A nanobody against a Campylobacterales peptidylprolyl isomerase

This site on a peptidylprolyl isomerase from Campylobacterales poses a mixed chemical problem. Aliphatic side chains on strands and helices share the surface with loops bearing aromatic rings, amides and charges, so a binder has to cover nonpolar patches while finding partners for the polar groups it buries. All structures and outcomes here come from structure prediction, and no binding has been measured.

Target sequence: MTRIKKNTLVVLNIILKNDKGDIIVDKEELTYLHGGYNQIFPKLEQKLENKAIGDVFELILTPAEAFGEIDDSLIVKELLENLPKEISIGLELDGENGMIYIVENIEQEYAILNANHELAGITLLASGEILEVKHLSDKVVKELLKEEKH

Starting binder, a 125-residue nanobody: DVQLVESGGGLVQPGGSLRLSCAASGRPVSTLTTGWFRQAPGKAREFVVAITWNGGTLDAVSLEGRFTISRDNAKNTVYLQINSLRPEDTAVYYCASFRFGLGRNPYREDDYDYWGQGTLVTVSS

Modelled complex:
């Protein structure tokens, strides 16, 4: 039985939900090279070590283990009088610092603008199944890391 | 929506060191995977090193750890430190990035959405 180790090519499906149960990623198929190549969340990679085809997984990822903590310096309150007249939640705006901000909320006199990753600060519930597992030689891994598309 | 501008290239002697900069705009570098690629004359473009959105680093094994990537979020800039320069390091160096997405391969140039125009490093022989 082939098990996930360093230099194993792994195909899996994954479901990501927030802590309210809303689906963020719905049963997406992923292919990654196992072995510390940073192609998936490190905690997920650790969880998959020694698993085999047909095995299932489930884990909780904190924001730091997933898309990151919220950086408060990337959240800005801006007066509505300084913004385009017709703004809406989800609109992209260019900031003075060259950053792209998303209108997150519109209040009576202000809008909240956010340049964080859209999933920053979110605890993730990850689950899925191992679909394929294939050990690769060091030679094949070198070739894969230079040329192969995924 | 992301723009990358490399700088810091130039002529150096063998054994020297050089630091390249990749200034980003549009999105914070803390939300991007940023990689360095290089293309020597007459050769295909090849992966050098990357820093992922969560701060993990990856490098090409064949470069023997002579290339170090770092990130300064306050300046929205990614750096490539090149040490112990050799004539074979002569190439145009490109900064590239993509937003985090599961299943993206940081070693593959085709997985990168945004590219700088490159900066030339020449190591005298």
């Amino acid at each position: 039985m082939t098990r996930i180790k360093k230099n194993t090519l792994v195909v899996l499906n994954i479901i990501l939900k927030n802590d309210k149960g809303d689906i963020i990623v719905d049963k997406e198929e992923l292919t990654y090279l196992h072995g510390g190549y940073n192609q998936i969340f490190p905690k997920l990679e650790q969880k998959l070590e020694n698993k085999a085809i047909g095995d299932v997984f489930e884990l909780i990822l904190t924001p730091a283990e997933a898309f990151g903590e919220i950086d408060d310096s990337l959240i800005v309150k801006e007066l509505l009088e300084n913004l385009p007249k017709e703004i809406s939640i989800g609109l992209e705006l260019d900031g003075e610092n060259g950053m792209i901000y998303i209108v997150e909320n519109i209040e009576q006199e202000y809008a909240i603008l956010n340049a964080n990753h859209e999933l920053a600060g979110i605890t993730l519930l990850a689950s899925g199944e191992i679909l394929e597992v294939k050990h690769l030689s060091d030679k094949v891994v070198k070739e894969l890391l230079k040329e192969e598309k995924h | 929506d992301v723009q990358l501008v490399e700088s810091g290239g130039g002529l150096v002697q063998p054994g020297g060191s050089l630091r390249l900069s990749c200034a980003a705009s549009g999105r914070p570098v803390s939300t991007l995977t940023t990689g360095w690629f290089r293309q020597a004359p007459g050769k295909a473009r090849e992966f050098v090193v990357a820093i992922t959105w969560n701060g993990g680093t990856l490098d090409a094994v064949s470069l023997e750890g002579r290339f170090t990537i770092s990130r300064d979020n306050a300046k929205n800039t990614v750096y490539l430190q090149i040490n112990s320069l050799r004539p074979e390091d002569t190439a145009v160096y490109y900064c590239a990035s993509f937003r985090f997405g599961l299943g993206r391969n940081p070693y593959r140039e085709d997985d990168y959405d945004y590219w700088g125009q490159g900066t030339l490093v020449t190591v005298s022989s």

Numbering is sequential along each chain and follows no antibody scheme. At the start, the binder's CDR1 lies along the target strand at G98 to I100, while CDR2 and CDR3 cover the target loops around Y37, F41 and F67. Each mutant is made from the baseline, the best design so far, and its mutations carry forward only if it becomes the new baseline.

Mutant 1. After T52->S, the binder is predicted to bind more tightly. In CDR2, threonine only rests against target N38, whereas serine forms a hydrogen bond with it. Losing the methyl group may let the hydroxyl turn toward the amide. Binder L102 also gains contact with target I40, and this mutant becomes the baseline.

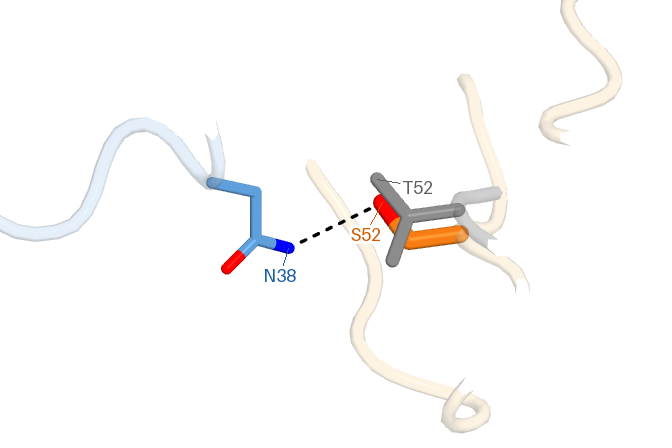
T52->S beside target N38, with the old side chain gray, the new one orange and the target blue. Throughout, dashed lines are the polar contacts of just the one model drawn; the description keeps to bonds found in a majority of the models.

Mutant 2. The binder is changed by F100->V/P106->I, and a large impairment of binding is predicted. In the baseline's CDR3, F100 lies against target F41 and F67, and P106 grazes target Y37, N38 and Q39. The mutant cannot be placed reliably, so its contacts cannot show which mutation is responsible.

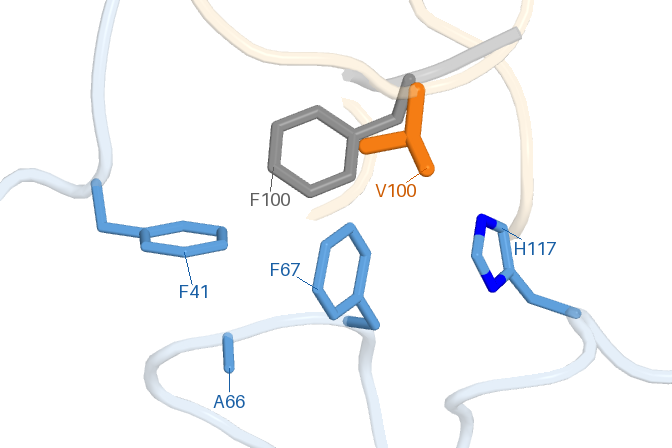
F100->V with target F41, A66, F67 and H117.

Mutant 3. Following P106->R/Y107->R, modelled binding is greatly reduced. Binder Y107 normally sits against target Y37 and L145. Two flexible cations may be a poor substitute for rings beside this largely nonpolar patch, although the mutant's position is too uncertain to confirm it.

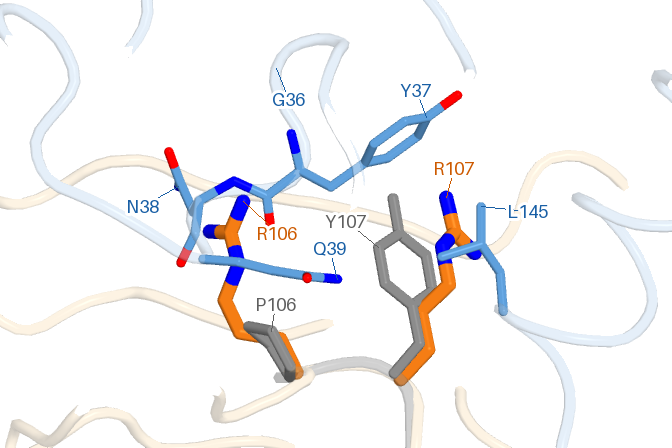
P106->R/Y107->R laid onto the baseline pose, near target Y37, N38, Q39 and L145.

Mutant 4. Prediction places L58->T/E109->V far below the baseline. The pair shortens the CDR2 leucine that covers target Y37 and N38, and removes a CDR3 carboxylate close to target E147. Any relief of charge repulsion appears to be outweighed, but no dependable complex emerges to show how.

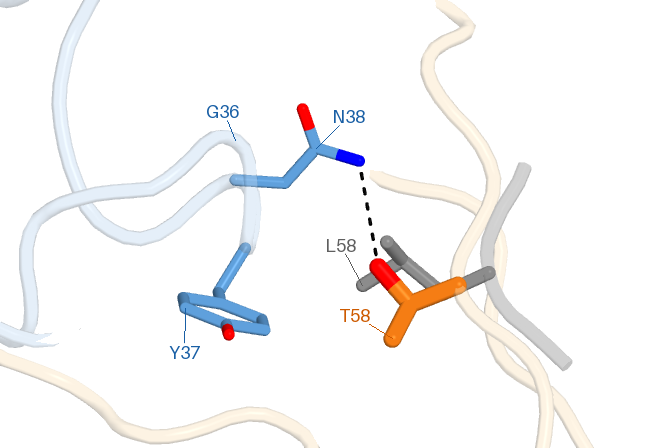
L58->T with target G36, Y37 and N38.

Mutant 5. R27->M/N105->Y is expected to be strongly detrimental to binding. In the baseline, R27 of CDR1 only brushes target E92 and M99, while N105 of CDR3 hydrogen-bonds to target Q39 and the L144 backbone. A bulky ring may not fit where the small amide sits, but neither mutation is tested alone and the new arrangement is unresolved.

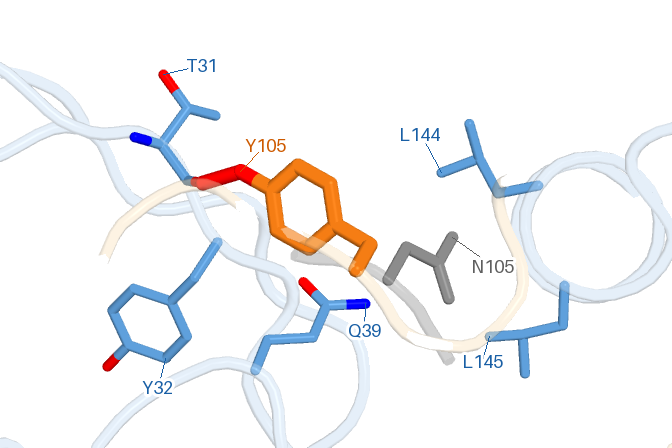
N105->Y with target T31, Y32, Q39, L144 and L145.

Mutant 6. After G103->I/N105->S, the binder is predicted to bind much more loosely. Baseline G103 makes a main-chain hydrogen bond with target Q39. A beta-branched residue could distort this stretch of CDR3, and serine may be too short to reach the asparagine's partners. Without a trustworthy pose, both ideas remain conjecture.

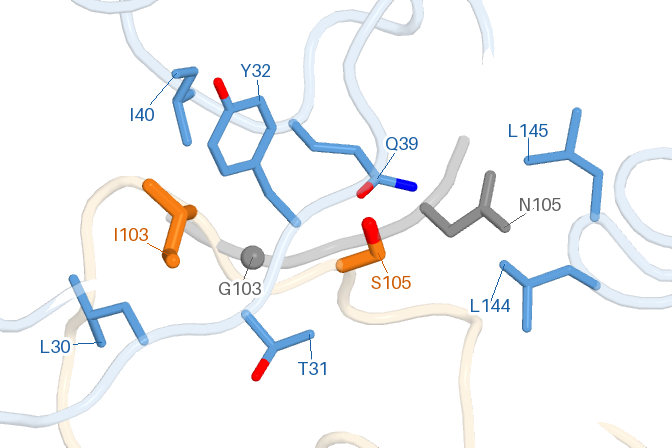
G103->I/N105->S with target L30, T31, Y32, Q39 and L144.

Mutant 7. The mutations F100->H/P106->L bring a severe impairment in computed binding. Histidine is more polar than the ring that faces target F41 and F67, and leucine removes proline's restraint on the CDR3 backbone. Either could matter, and the model settles on no clear complex.

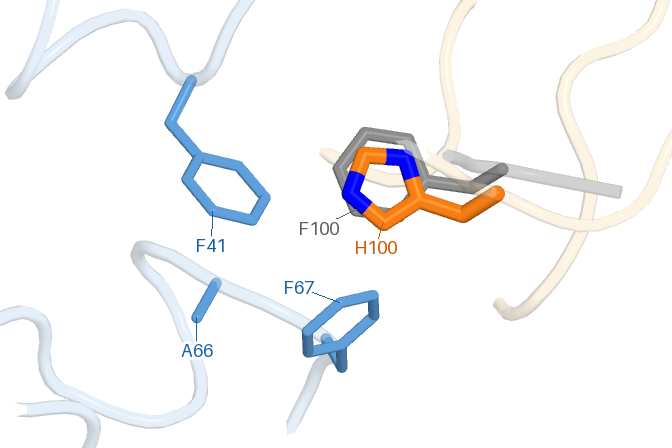
F100->H with target F41, A66 and F67.

Mutant 8. Following T31->D/P106->F, predicted binding falls sharply. Binder T31 in CDR1 leans on target H117 in the baseline, and the mutant's own contacts are uncertain. Replacement of binder P106 recurs among the losses, which suggests that it matters more than its light contact implies.

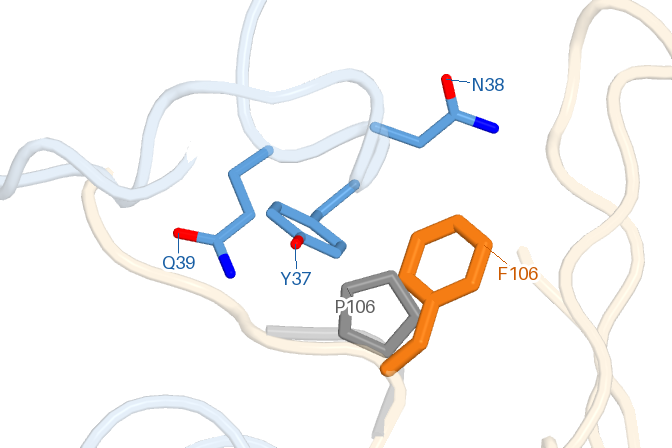
P106->F laid onto the baseline pose, near target Y37, N38 and Q39.

Mutant 9. Modelling places F100->V/G103->Y far above the baseline. Where glycine offered a main-chain bond to target Q39, binder Y103 spreads over target L30, T31, Y32, Q39 and I40 and hydrogen-bonds to the target's T31 backbone. Binder V100 keeps target F67 and trades F41 for H117, which binder T31 releases. Binder L102 leaves target I40 and reaches the aliphatic strand residues I14, L16 and V25. The broader nonpolar coverage plausibly explains the gain, though the credit belongs to the pair. Both mutations enter the baseline.

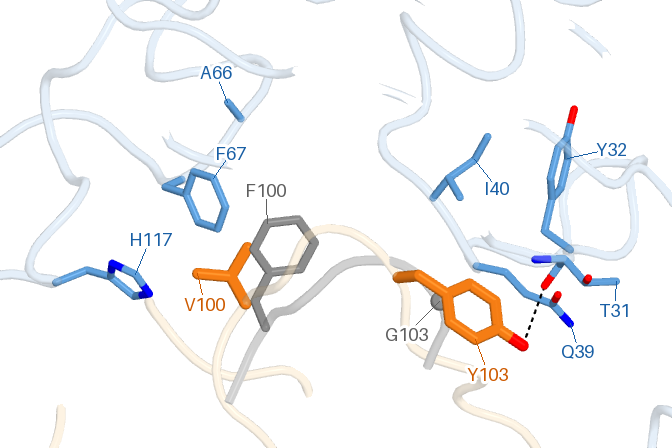
F100->V/G103->Y with target T31, Y32, Q39, I40, F67 and H117.

Mutant 10. V100->T/R104->L is predicted to be highly detrimental to binding. Threonine introduces a hydroxyl where valine meets target F67 and H117. Binder R104 bonds to target Q39 through its backbone, which leucine could also do, so that contact does not explain the loss. The mutant has no well-defined placement.

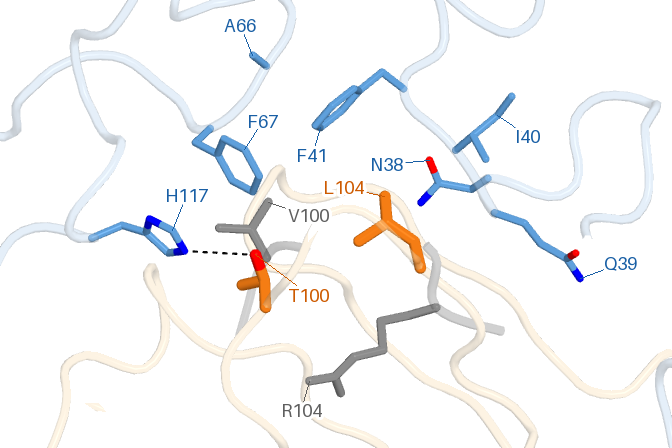
V100->T/R104->L with target Q39, F41, F67 and H117.

Mutant 11. After L102->H, the binder is expected to bind far more weakly. This CDR3 leucine nestles among target I14, L16, V25, L30 and F41, whereas histidine holds no consistent contact. The single mutation suggests that this hydrophobic cluster cannot repay the cost of stripping water from a polar ring.

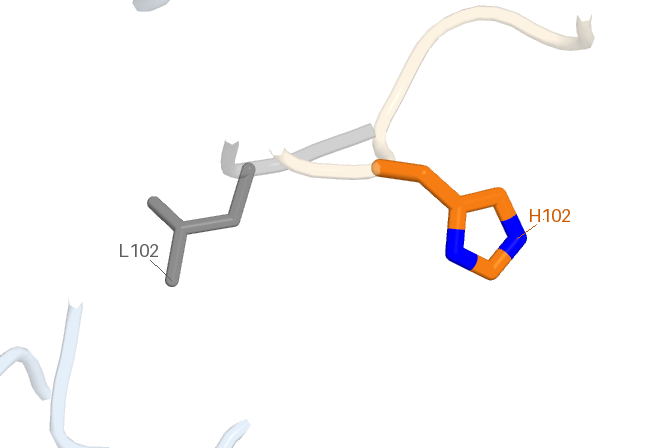
L102->H, with the baseline binder laid onto the mutant's pose.

Mutant 12. The binder is changed by G26->Y/P106->L, and modelled binding is heavily impaired. In CDR1, Y26 keeps glycine's backbone bonds to target G98 and I100 and adds packing against I100. Binder L106 retains target N38 but loses the proline's contact with Q39. Binder L58 and L102 also part from target N38 and V25, respectively. The pattern points toward the proline replacement without isolating it.

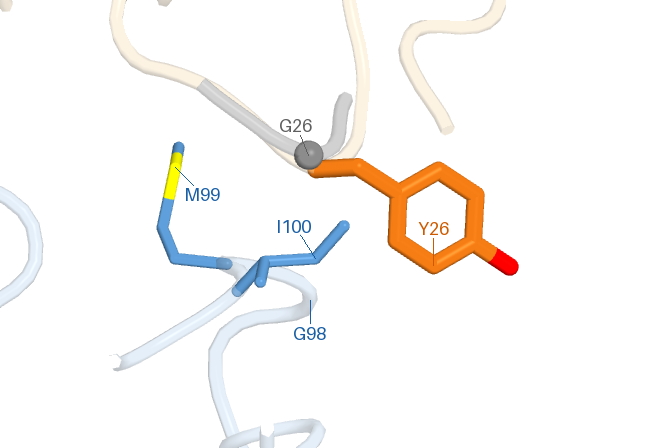
G26->Y with target G98, M99 and I100.

Mutant 13. Following P106->S/Y107->L, computed binding is much reduced. The pair removes the proline against target N38 and Q39 and the aromatic ring against target Y37 and L145. A looser loop with less flat surface is a possible cause, but the new contacts cannot be read with confidence.

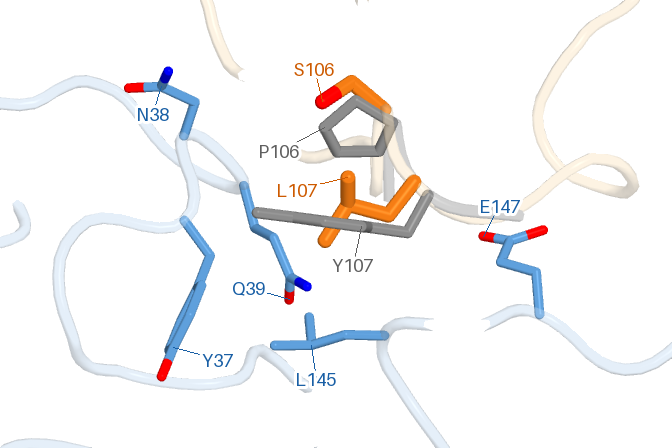
P106->S/Y107->L with target Y37, N38, Q39 and L145.

Mutant 14. The prediction for G26->N/V100->W falls far below the baseline. No reliable docking results. Binder position 26 has kept its bonds to target G98 and I100 even as tyrosine, so suspicion leans toward tryptophan crowding the space beside target F67 and H117.

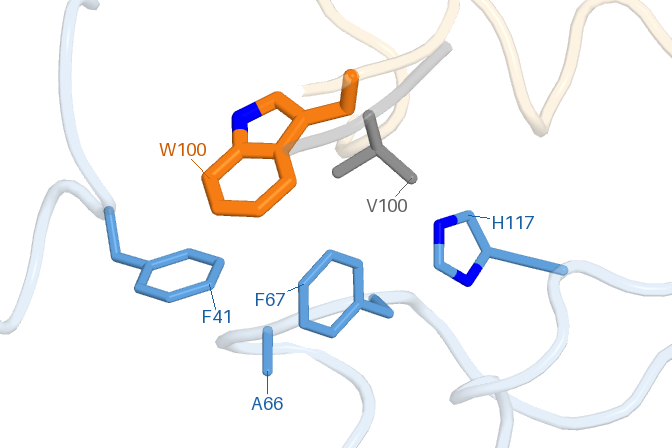
V100->W with target F41, A66, F67 and H117.

Mutant 15. R27->Y/Y107->W is predicted to benefit binding. Binder W107 keeps the tyrosine's contacts with target Y37 and L145, adds L33 and Q39, and hydrogen-bonds to the target's L144 backbone. Binder Y27 stays peripheral, skimming target M99 as arginine did, and now I100 too. Elsewhere, binder D1 and T57 gain backbone hydrogen bonds to target D94 and N38, respectively. Binder P28 loses target L74, binder L58 loses target N38, and binder N105 loses its bond to target Q39. The indole, with its wider face and NH donor, is the likelier contributor, though it is not tested alone. Both mutations join the baseline.

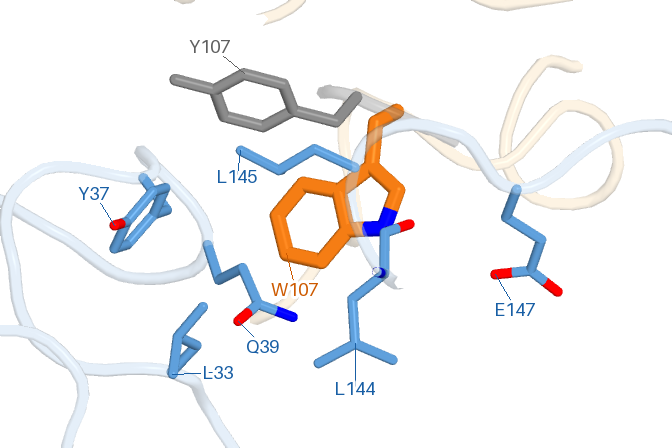
Y107->W with target L33, Y37, Q39, L144 and L145.

Mutant 16. After Y27->M/Y103->E, the binder is predicted to hold the target much more loosely. Binder Y27 makes little contact, while Y103 covers target L30, T31, Y32 and Q39. Exchanging that ring for a carboxylate is probably the larger cost, although the mutant's geometry is undetermined.

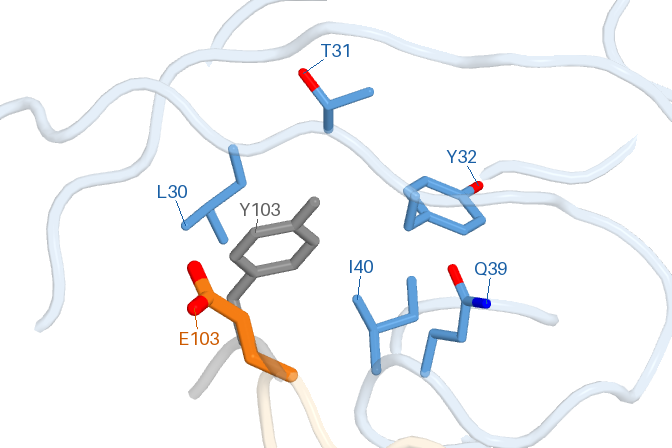
Y103->E with target L30, T31, Y32, Q39 and I40.

Mutant 17. The mutations G101->L/Y103->T lead to a large predicted impairment. Threonine is probably too short to span the target strand as tyrosine does, and leucine adds bulk where binder G101 passes lightly by target F41 and F67. No firm pose is available to separate these effects.

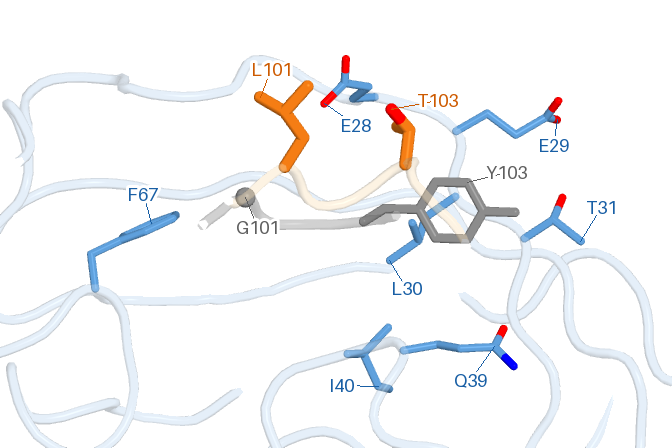
G101->L/Y103->T with target L30, T31, Q39, I40 and F67.

Mutant 18. Following P106->E, modelled binding is greatly reduced. Proline fits against target N38 and Q39, whereas glutamate scarcely reaches N38, and neighbouring binder W107 loses target Y37. New contacts from binder P28, N76 and V100 to target L74, M99 and H117, respectively, do not compensate. This single mutation supports the inference that proline shapes the loop and positions the next ring.

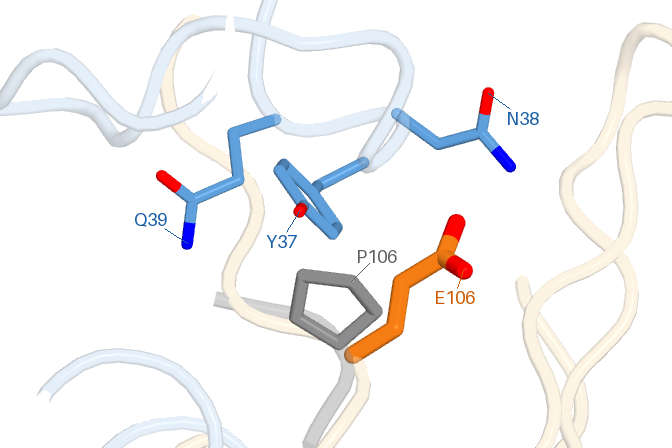
P106->E with target Y37, N38 and Q39.

The best design overall is mutant 15, which carries R27->Y/T52->S/F100->V/G103->Y/Y107->W. It is predicted to bind far better than the starting nanobody, and its interface is modelled with confidence.

Final sequence: DVQLVESGGGLVQPGGSLRLSCAASGYPVSTLTTGWFRQAPGKAREFVVAISWNGGTLDAVSLEGRFTISRDNAKNTVYLQINSLRPEDTAVYYCASFRVGLYRNPWREDDYDYWGQGTLVTVSS

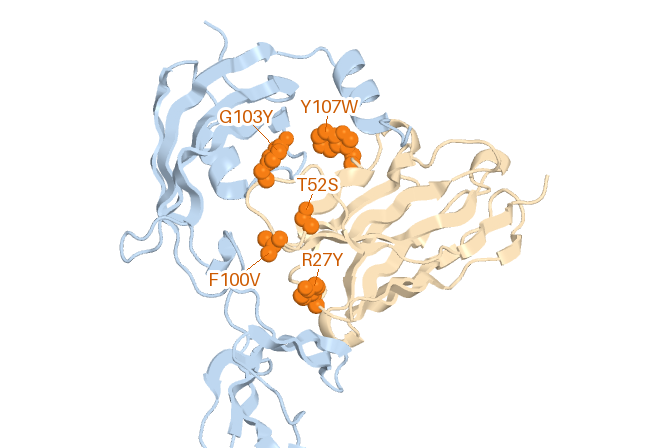
The final complex, with the target pale blue, the binder pale orange and the side chains that differ from the start as orange spheres.

The predictions favor a binder whose CDR3 covers the target's nonpolar patches and hydrogen-bonds to the backbone beside them. That means leucine at binder 102 for the cluster around target L16 and F41, tyrosine at 103 along target L30 to Y32, and tryptophan at 107 between target Y37 and L145, with proline retained at 106. Valine suits binder 100 when paired with Y103. In CDR2, serine is preferred to threonine at 52, although its hydrogen bond is not among the final contacts. Support comes from the backbones of binder G26 and R104, bonded to the target's G98 to I100 strand and Q39, respectively, and from a salt bridge between binder R99 and target E118.

The clearest things to avoid are histidine at binder 102 and glutamate at 106, and every mutant lacking that proline is predicted to be much worse. On the weaker evidence of paired mutations, the predictions also disfavor nonaromatic replacements at binder 103 and 107, and polar or very large side chains at 100.